# Side-chain replacements in a minibinder against a 2Fe-2S protein

The target was a 2Fe-2S iron-sulfur cluster-binding protein from Gammaproteobacteria.

Target sequence: MAKVLFHRNNELVELITGDRLLSIDDIKSSLISFGCMRGTCGMCTINVFEGDENLSEMGERECNTLKKFGHCLKRTRLACQCSIKGDIVIEKL

Starting binder sequence: NRILRKYERKIKEAKNENKVFKALREGLIELTGSEEEGLEYNDIFNYQMAKLRAYGDKEKRLKEQKEAIKKIAKEYPAAGELMLVALEKLLQ

Predicted structure:
């Protein structure tokens, strides 16, 4: 199991290791906003406070979208493009 | 338009914003008759919505969102109408 802790309100969601972060919405809806699901719109941007090594690798499309919005590549991800490998601490922007 | 009414109802009855986004995406594909065109217009709407939420000057961003919808509505009036319904729902 991989734990997702939401930094602001201490909400805890548990996912199966390897799950897409989209699966959070099946457990508790609207903790993250999901729009295009293609990594192009920026709606699902999250801050990653801890556990960035526990998320799948950032692809070129995701990187370009984050740059377009001016987000810090060290601290942000597009949740729709992520699978989880271990515990993380995040918050939606 | 029967397709438009179907998706407007789905948006109005949606219990959370992610269901609104999903219904809009599906509705745009069906209204345009093309997965590629529908997804392109969906990307435009979602990009403008993300700007509205991420940046200041909400009045300016809302105007930009409505202008983008207006451009699409010139080619696909039903798609533009569905986008306006989705926008209204998301701003509640």
């Amino acid at each position: 199991m991989a734990k997702v802790l939401f930094h602001r309100n201490n909400e805890l969601v548990e996912l199966i290791t390897g799950d897409r972060l989209l699966s959070i919405d099946d457990i508790k809806s609207s903790l993250i906003s999901f729009g295009c699901m293609r990594g192009t719109c920026g709606m699902c941007t999250i801050n990653v406070f801890e556990g960035d090594e526990n998320l799948s690798e950032m692809g070129e499309r995701e990187c370009n979208t984050l740059k377009k919005f001016g987000h810090c590549l060290k601290r942000t991800r597009l949740a729709c493009q992520c699978s989880i490998k271990g515990d993380i601490v995040i918050e939606k922007l | 338009n029967r397709i438009l009414r179907k998706y407007e109802r789905k948006i109005k009855e949606a219990k959370n914003e992610n269901k609104v986004f999903k219904a809009l995406r599906e509705g745009l594909i069906e209204l345009t008759g093309s997965e590629e065109e529908g997804l392109e217009y969906n990307d435009i709407f979602n990009y403008q919505m993300a700007k509205l939420r991420a940046y200041g000057d909400k009045e300016k961003r809302l105007k930009e969102q409505k202008e983008a919808i207006k451009k699409i509505a010139k080619e696909y009036p039903a798609a533009g109408e569905l986008m306006l319904v989705a926008l209204e729902k998301l701003l509640q």

All structures and binding outcomes here were predicted by a model, not measured.

## N16K/D43Q

In the starting binder, Asn16 grazed target Ser29 and Ser30, while Asp43 formed a salt bridge with target Arg38 and a hydrogen bond to Thr40. Replacing both gave a variant that ranked far worse than the reference (the best design so far, here the start). The model could not place it reliably, possibly because neutral glutamine cannot pair charges with arginine.

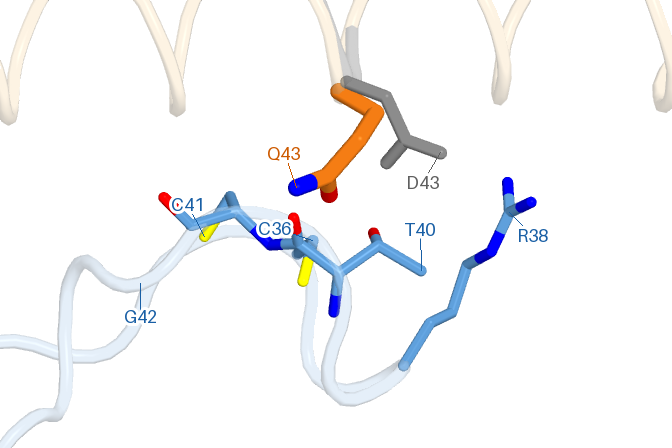
D43Q overlaid on the reference pose, with the old side chain gray, the new one orange and target residues, including Arg38 and Thr40, blue. Dashes in these pictures mark polar contacts in a single prediction; the discussion ignores those that don't recur across predictions.

## N16S/E17S

Serines replaced the binder's loop residue Asn16 and helix 2 residue Glu17, which hydrogen-bonded to target Ser33. This variant ranked worse and had no dependable binding mode. Serine may have been too short to reach Glu17's partner.

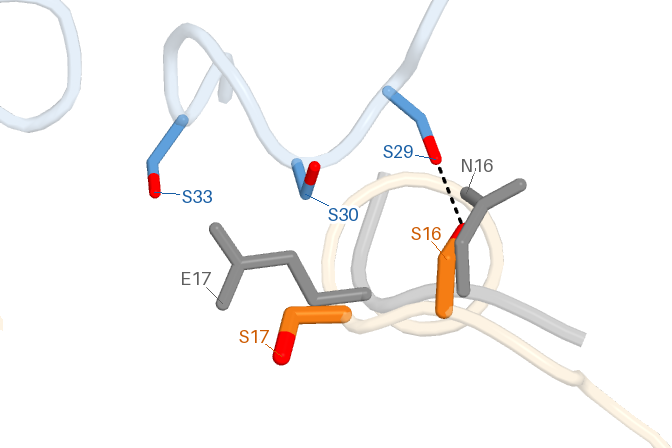
N16S/E17S beside target Ser29, Ser30 and Ser33.

## N42M/K51L

On binder helix 3, Asn42 and Lys51 only brushed target Cys36 and Phe69, respectively. Hydrophobic replacements made binding less likely, by the model. No reliable complex emerged, which the marginal original contacts did not explain.

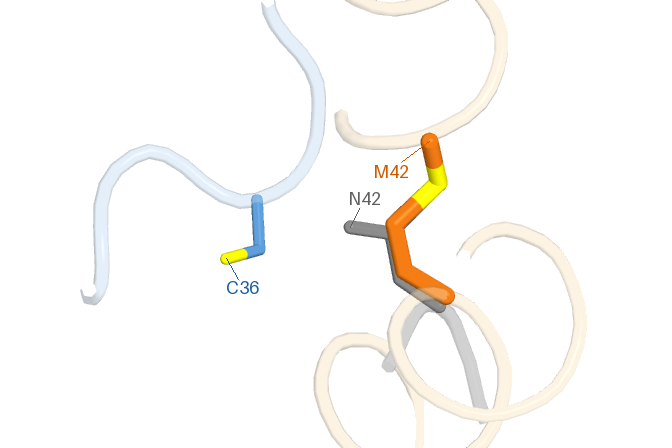
N42M near target Cys36.

## Y47M/A50M/L84I

Binder Tyr47 lay against target Lys68 and Phe69, and Ala50 against target Met43 and Phe69; Leu84, in helix 5, had no lasting contact. The variant ranked better and became the reference. Met47 retained target Phe69, while Met50 met target Gly42 and Met43. A longer nonpolar side chain at 50 may have filled this hydrophobic patch better, although its effect was not isolated.

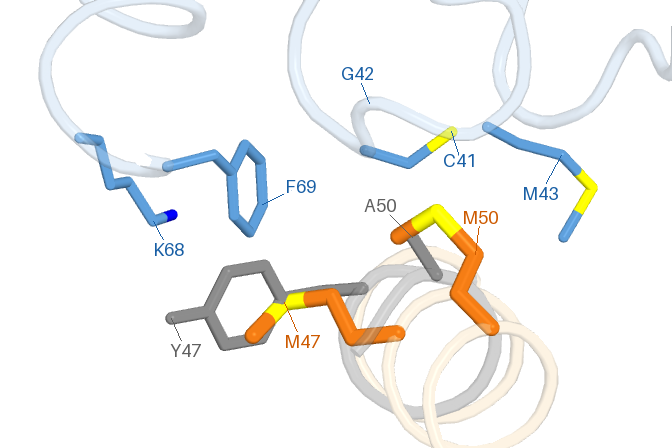
A50M and Y47M with target Gly42, Met43, Lys68 and Phe69.

## N46S/Q65M

Binder Asn46, in helix 3, touched target Cys41 and Met43, whereas Gln65, in helix 4, had no regular partner. The model rated the variant more likely to bind, and both replacements were kept. Ser46 nestled against target Gly35, Cys36 and Cys41, and binder Phe21, Met47 and Met49 gained packing. The smaller residue plausibly let the helix settle against the target's cysteine-bearing loop.

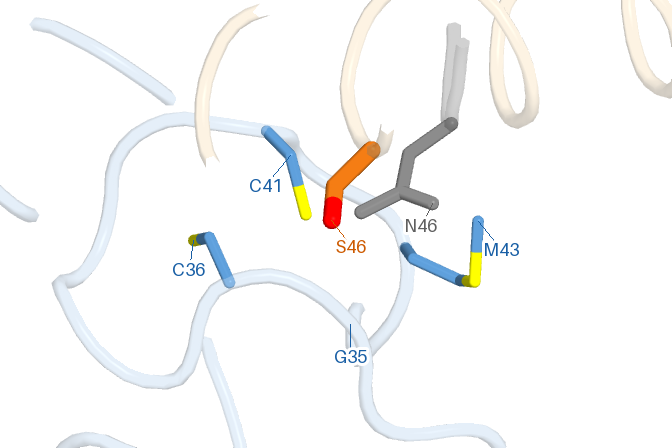
N46S with target Gly35, Cys36, Cys41 and Met43.

## Y76N

Tyr76 sat in a binder loop without persistent target contact. Asparagine there ranked worse. Binder Ser46 gained a hydrogen bond to the target's Cys36 backbone, but Glu17 lost target Ser33 and Met47 lost target Cys41, suggesting an indirect effect through the binder's fold.

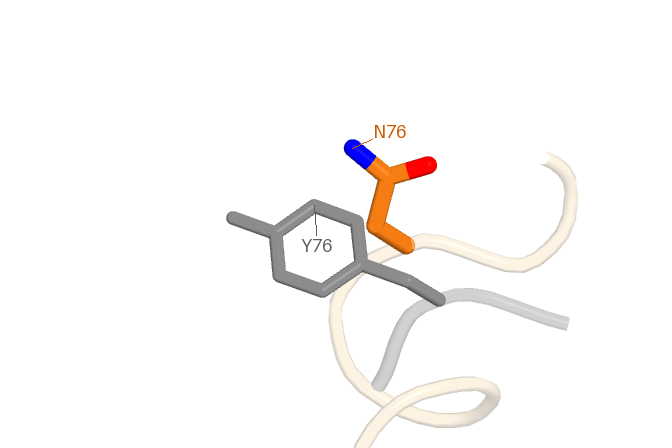
Y76N, with no target residue near enough to draw.

## F21Y/M47Y/A54Q

Binder Phe21 rested on target Gly35 and Met43, Met47 touched target Cys41, and Ala54 had no stable contact. Together the replacements ranked far worse. Without a trustworthy predicted complex, the decline could not be traced to any one of them.

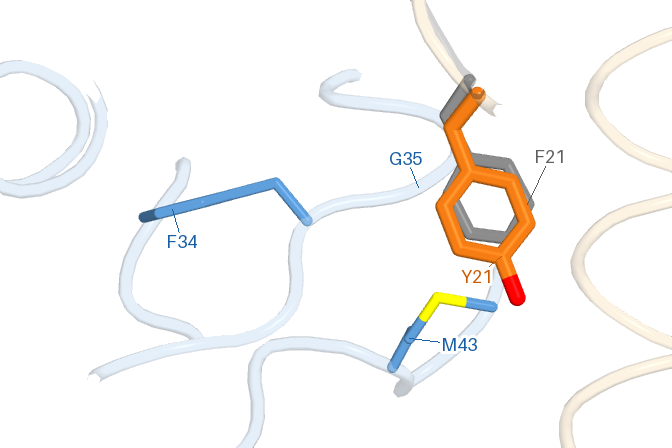
F21Y beside target Phe34, Gly35 and Met43.

## F21Y/L52Y

The same replacement of binder Phe21, over target Gly35 and Met43, was paired with one at Leu52, which did not consistently touch the target. This combination ranked better and was carried forward. Tyr21 preserved the ring's packing, Tyr52 found no partner, and binder Glu17 and Met49 lost contacts, so the interface did not account for the gain.

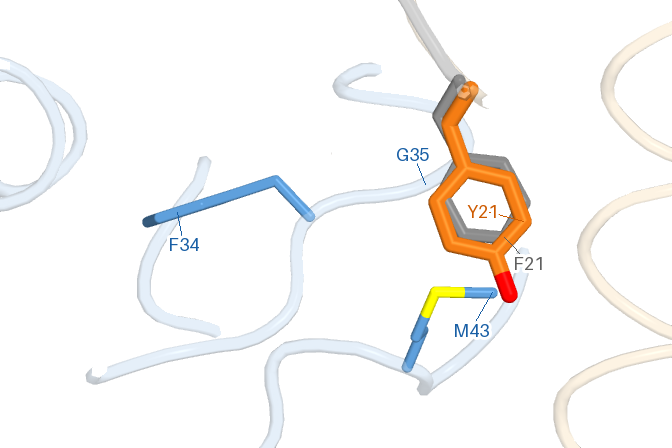
F21Y with target Phe34, Gly35 and Met43.

## Q48Y/M50S

In binder helix 3, Gln48 lacked a steady partner and Met50 covered target Met43 and Phe69. By the model, the variant was far less likely to bind, and its placement was uncertain. Small, polar serine probably could not supply methionine's hydrophobic packing.

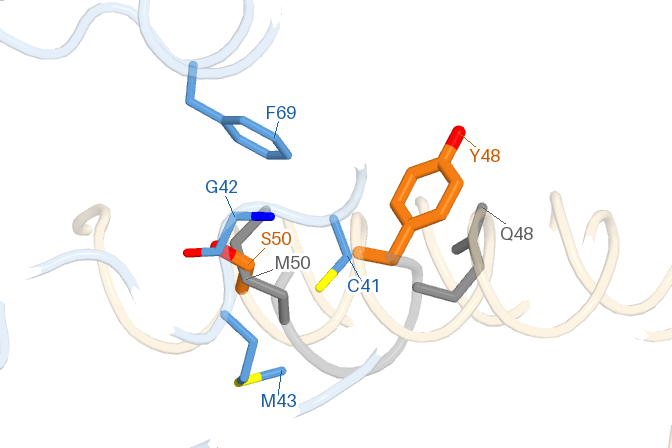
M50S and Q48Y with target Cys41, Gly42, Met43 and Phe69.

## L39K/N42V/S46Y

Binder Leu39 leaned on target Arg38, Asn42 skimmed target Gly35 and Cys36, and Ser46 fitted against those two residues and Cys41. The triple replacement ranked far worse, yielding no credible complex. Lysine may have repelled the arginine, and tyrosine may have been too bulky beside the loop.

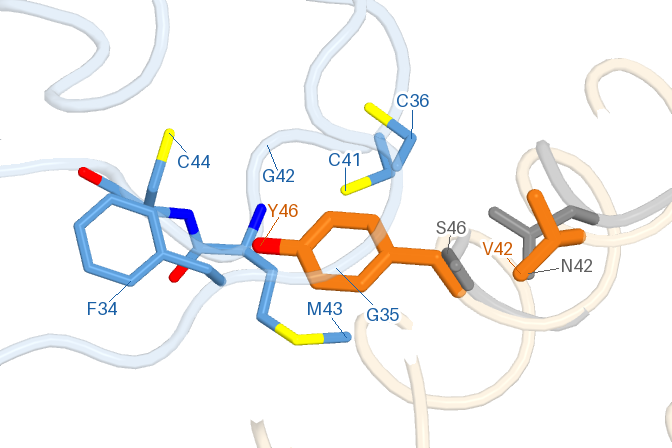
S46Y and N42V overlaid on the reference pose near target Gly35, Cys36 and Cys41.

## Y21Q/N42V/Y55I

Binder Tyr21 lay on target Gly35 and Met43, while Asn42 grazed target Gly35 and Cys36, and Tyr55 grazed target Phe69. The resulting variant ranked far worse. Gln21 touched target Phe34 instead, Val42 met target Cys36, and Ile55 had no lasting contact. Despite some gains elsewhere, binder Ser46 and Met47 lost packing against the loop, which may have needed an aromatic ring at 21 to stay seated.

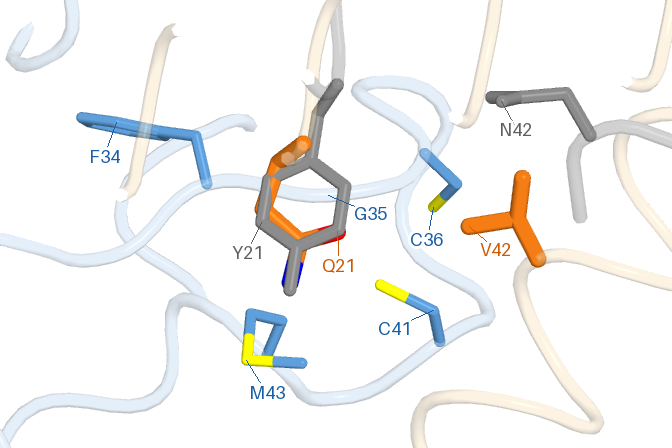
Y21Q and N42V with target Phe34, Gly35, Cys36 and Met43.

## A54Q

Ala54, at the end of binder helix 3, made no regular target contact. Glutamine alone left the design far less likely to bind, by the model. It only brushed target Gly42, Met43 and Leu93, perhaps bringing a polar amide to the interface without satisfying its hydrogen bonds.

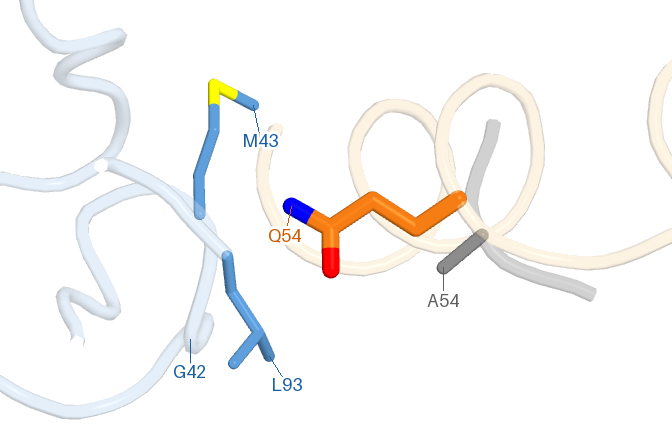
A54Q near target Gly42, Met43 and Leu93.

## Y21F/M47Y/M50G

Binder Tyr21 contacted target Gly35 and Met43, Met47 target Cys41 and Phe69, and Met50 target Met43 and Phe69. Changing all three ranked far worse and left the pose unresolved. Earlier references had carried Phe21 and Tyr47, so glycine, which removes packing and destabilizes helices, was the likeliest cause.

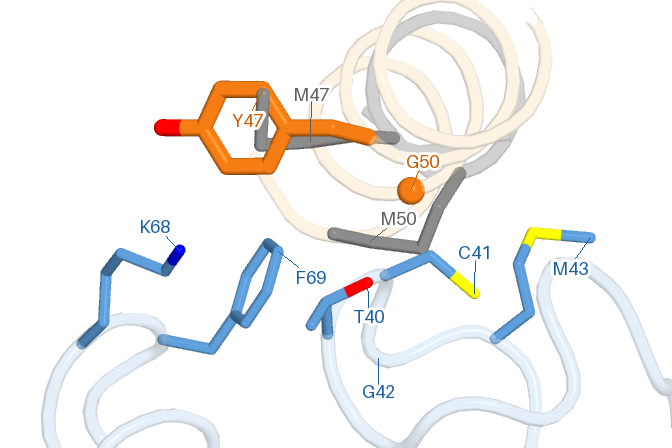
M47Y and M50G with target Cys41, Met43 and Phe69.

## R25M/D43N/Y55R

Binder Arg25 hydrogen-bonded to the target's Gly35 backbone, Asp43 engaged target Arg38 and Thr40, and Tyr55 lightly touched target Phe69. The model judged binding far less likely and found no convincing arrangement. Losing both a hydrogen-bond donor at 25 and the negative charge at 43 was a plausible reason.

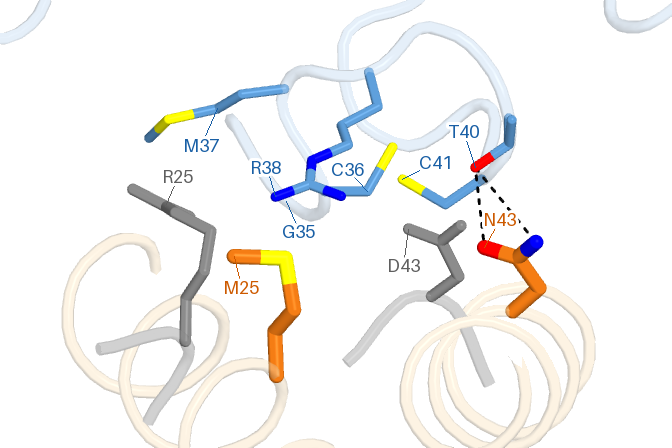
D43N and R25M with target Gly35, Arg38 and Thr40.

## N18V/R25F

Binder Asn18 hydrogen-bonded to target Asp25 and the backbone of Ile32 and Phe34, and binder Arg25 to the backbone of target Gly35. The variant ranked far worse, with no reliable pose. Neither new side chain can donate a hydrogen bond, which probably left the target's polar groups unpaired.

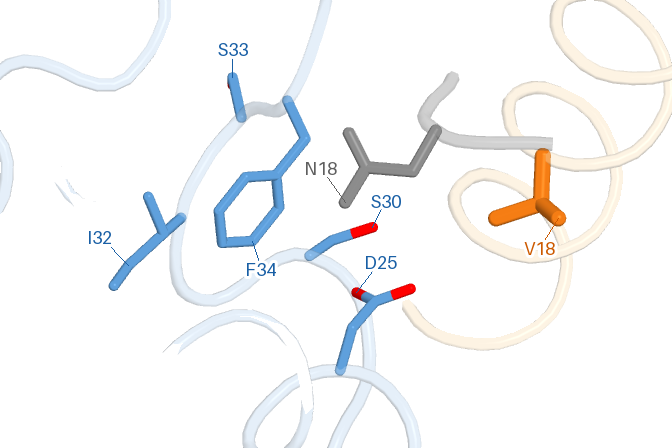
N18V overlaid on the reference pose near target Asp25, Ile32 and Phe34.

## L39E/M47Y/M50H

Binder Leu39 rested against target Arg38, while Met47 and Met50 together covered target Cys41, Met43 and Phe69. Binding became far less likely in the model, which settled on no clear complex. Histidine may have been too polar and rigid for this patch, outweighing any attraction between the new glutamate and target Arg38.

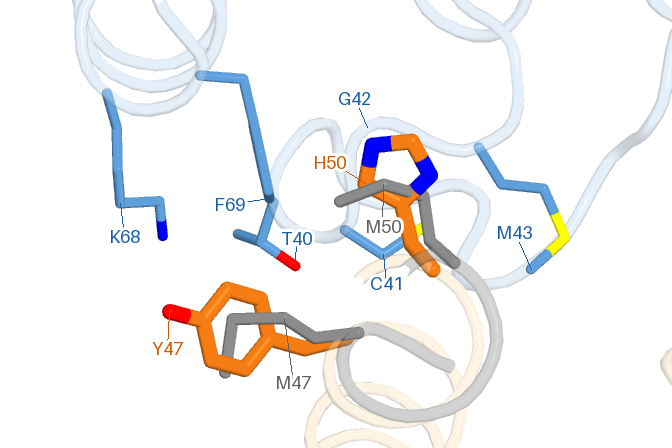
M50H and M47Y with target Cys41, Met43 and Phe69.

## R53Q

Arg53, in binder helix 3, had no persistent target contact in the reference. The glutamine variant ranked better and became the new reference. Gln53 also lacked a partner, but binder Glu17 regained its hydrogen bond to target Ser33, so the benefit appeared indirect.

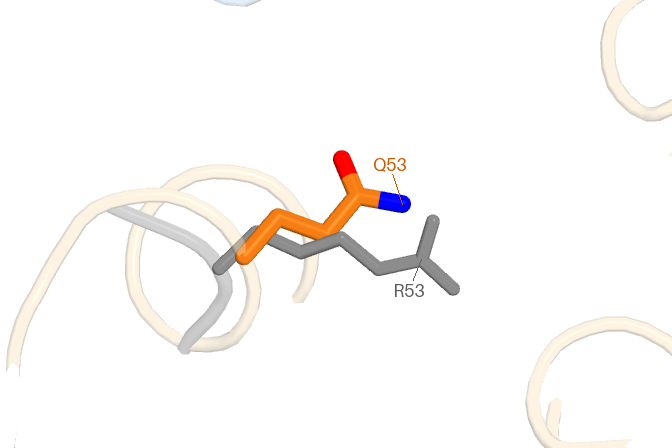
R53Q, with no target residue close enough to show.

## L39M/D43F

Binder Leu39 and Asp43 both lay against target Arg38, with Asp43 also providing the salt bridge and the hydrogen bond to target Thr40. This pair of replacements ranked far worse and could not be positioned with confidence. Phenylalanine can make neither polar interaction, a likely explanation consistent with the other variants lacking Asp43.

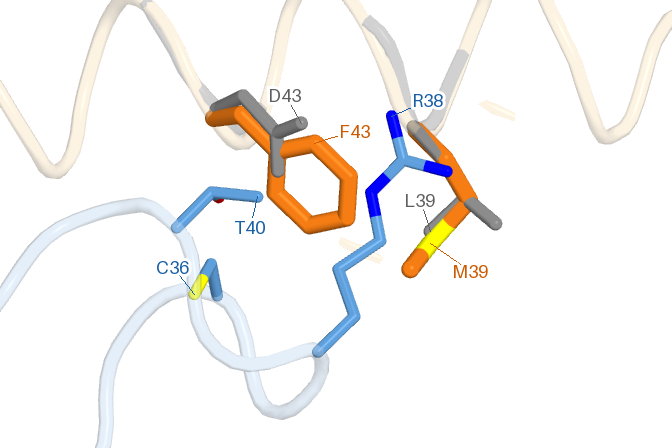
D43F and L39M overlaid on the reference pose near target Cys36, Arg38 and Thr40.

## S34D/M47Y/A54Q

Binder Met47 touched target Cys41 and Phe69; neither Ser34, in a binder loop, nor Ala54 had a steady partner. The variant ranked far better and was retained. Tyr47 lay against target Phe69, and Gln54 now hydrogen-bonded to the backbone of target Gly42 and Met43. Asp34 made no lasting contact, but nearby binder Glu36 gained a salt bridge with target Arg38.

These polar bonds probably helped, though context mattered: A54Q had ranked far worse both alone and in F21Y/M47Y/A54Q. The new design differed from the latter only by S34D, L52Y and R53Q, so direct contacts did not explain the reversal.

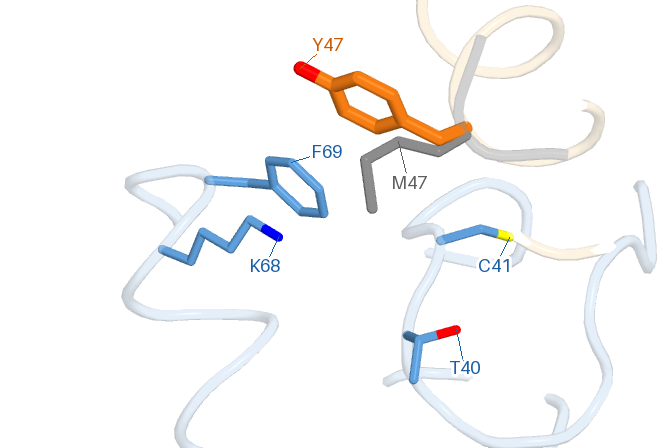
M47Y with target Thr40, Cys41, Lys68 and Phe69.

## Final design and target preferences

The best design combined F21Y/S34D/N46S/A50M/L52Y/R53Q/A54Q/Q65M/L84I, with position 47 back to tyrosine, and ranked far better than the start.

Final sequence: NRILRKYERKIKEAKNENKVYKALREGLIELTGDEEEGLEYNDIFSYQMMKYQQYGDKEKRLKEMKEAIKKIAKEYPAAGELMIVALEKLLQ

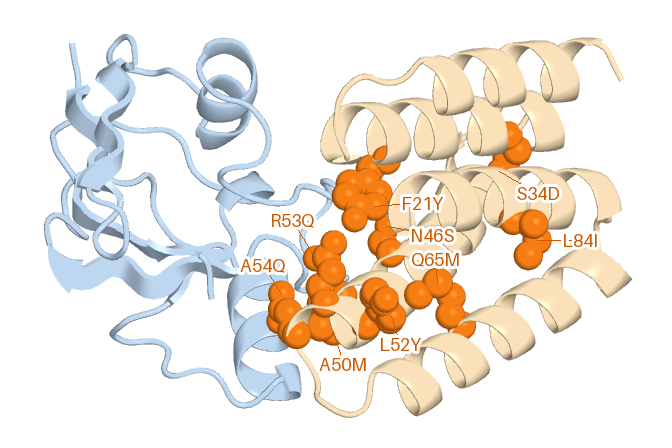
The final complex, with the target pale blue, the binder pale orange and side chains differing from the start as orange spheres.

The predictions favored a binder that gripped the target's cysteine-bearing loop with helices 2 and 3. Binder Asn18 and Arg25 supplied hydrogen-bond donors for its backbone, and Glu17 bonded to target Ser33. An acidic residue at binder position 43 paired with target Arg38 and Thr40, with Glu36 also reaching the arginine. Packing favored an aromatic ring at binder position 21, a small residue at 46, and methionine at 50 over target Met43 and Phe69. Tyrosine or methionine served at 47, whereas Gln54 was favored only in the setting where it bonded to the target backbone.

The model disfavored variants that removed the charge at binder position 43, made 18 or 25 hydrophobic, lost the ring at 21, put a bulky ring at 46, or placed glycine or a polar residue at 50. Because these replacements came in combinations, each individual preference remained an inference.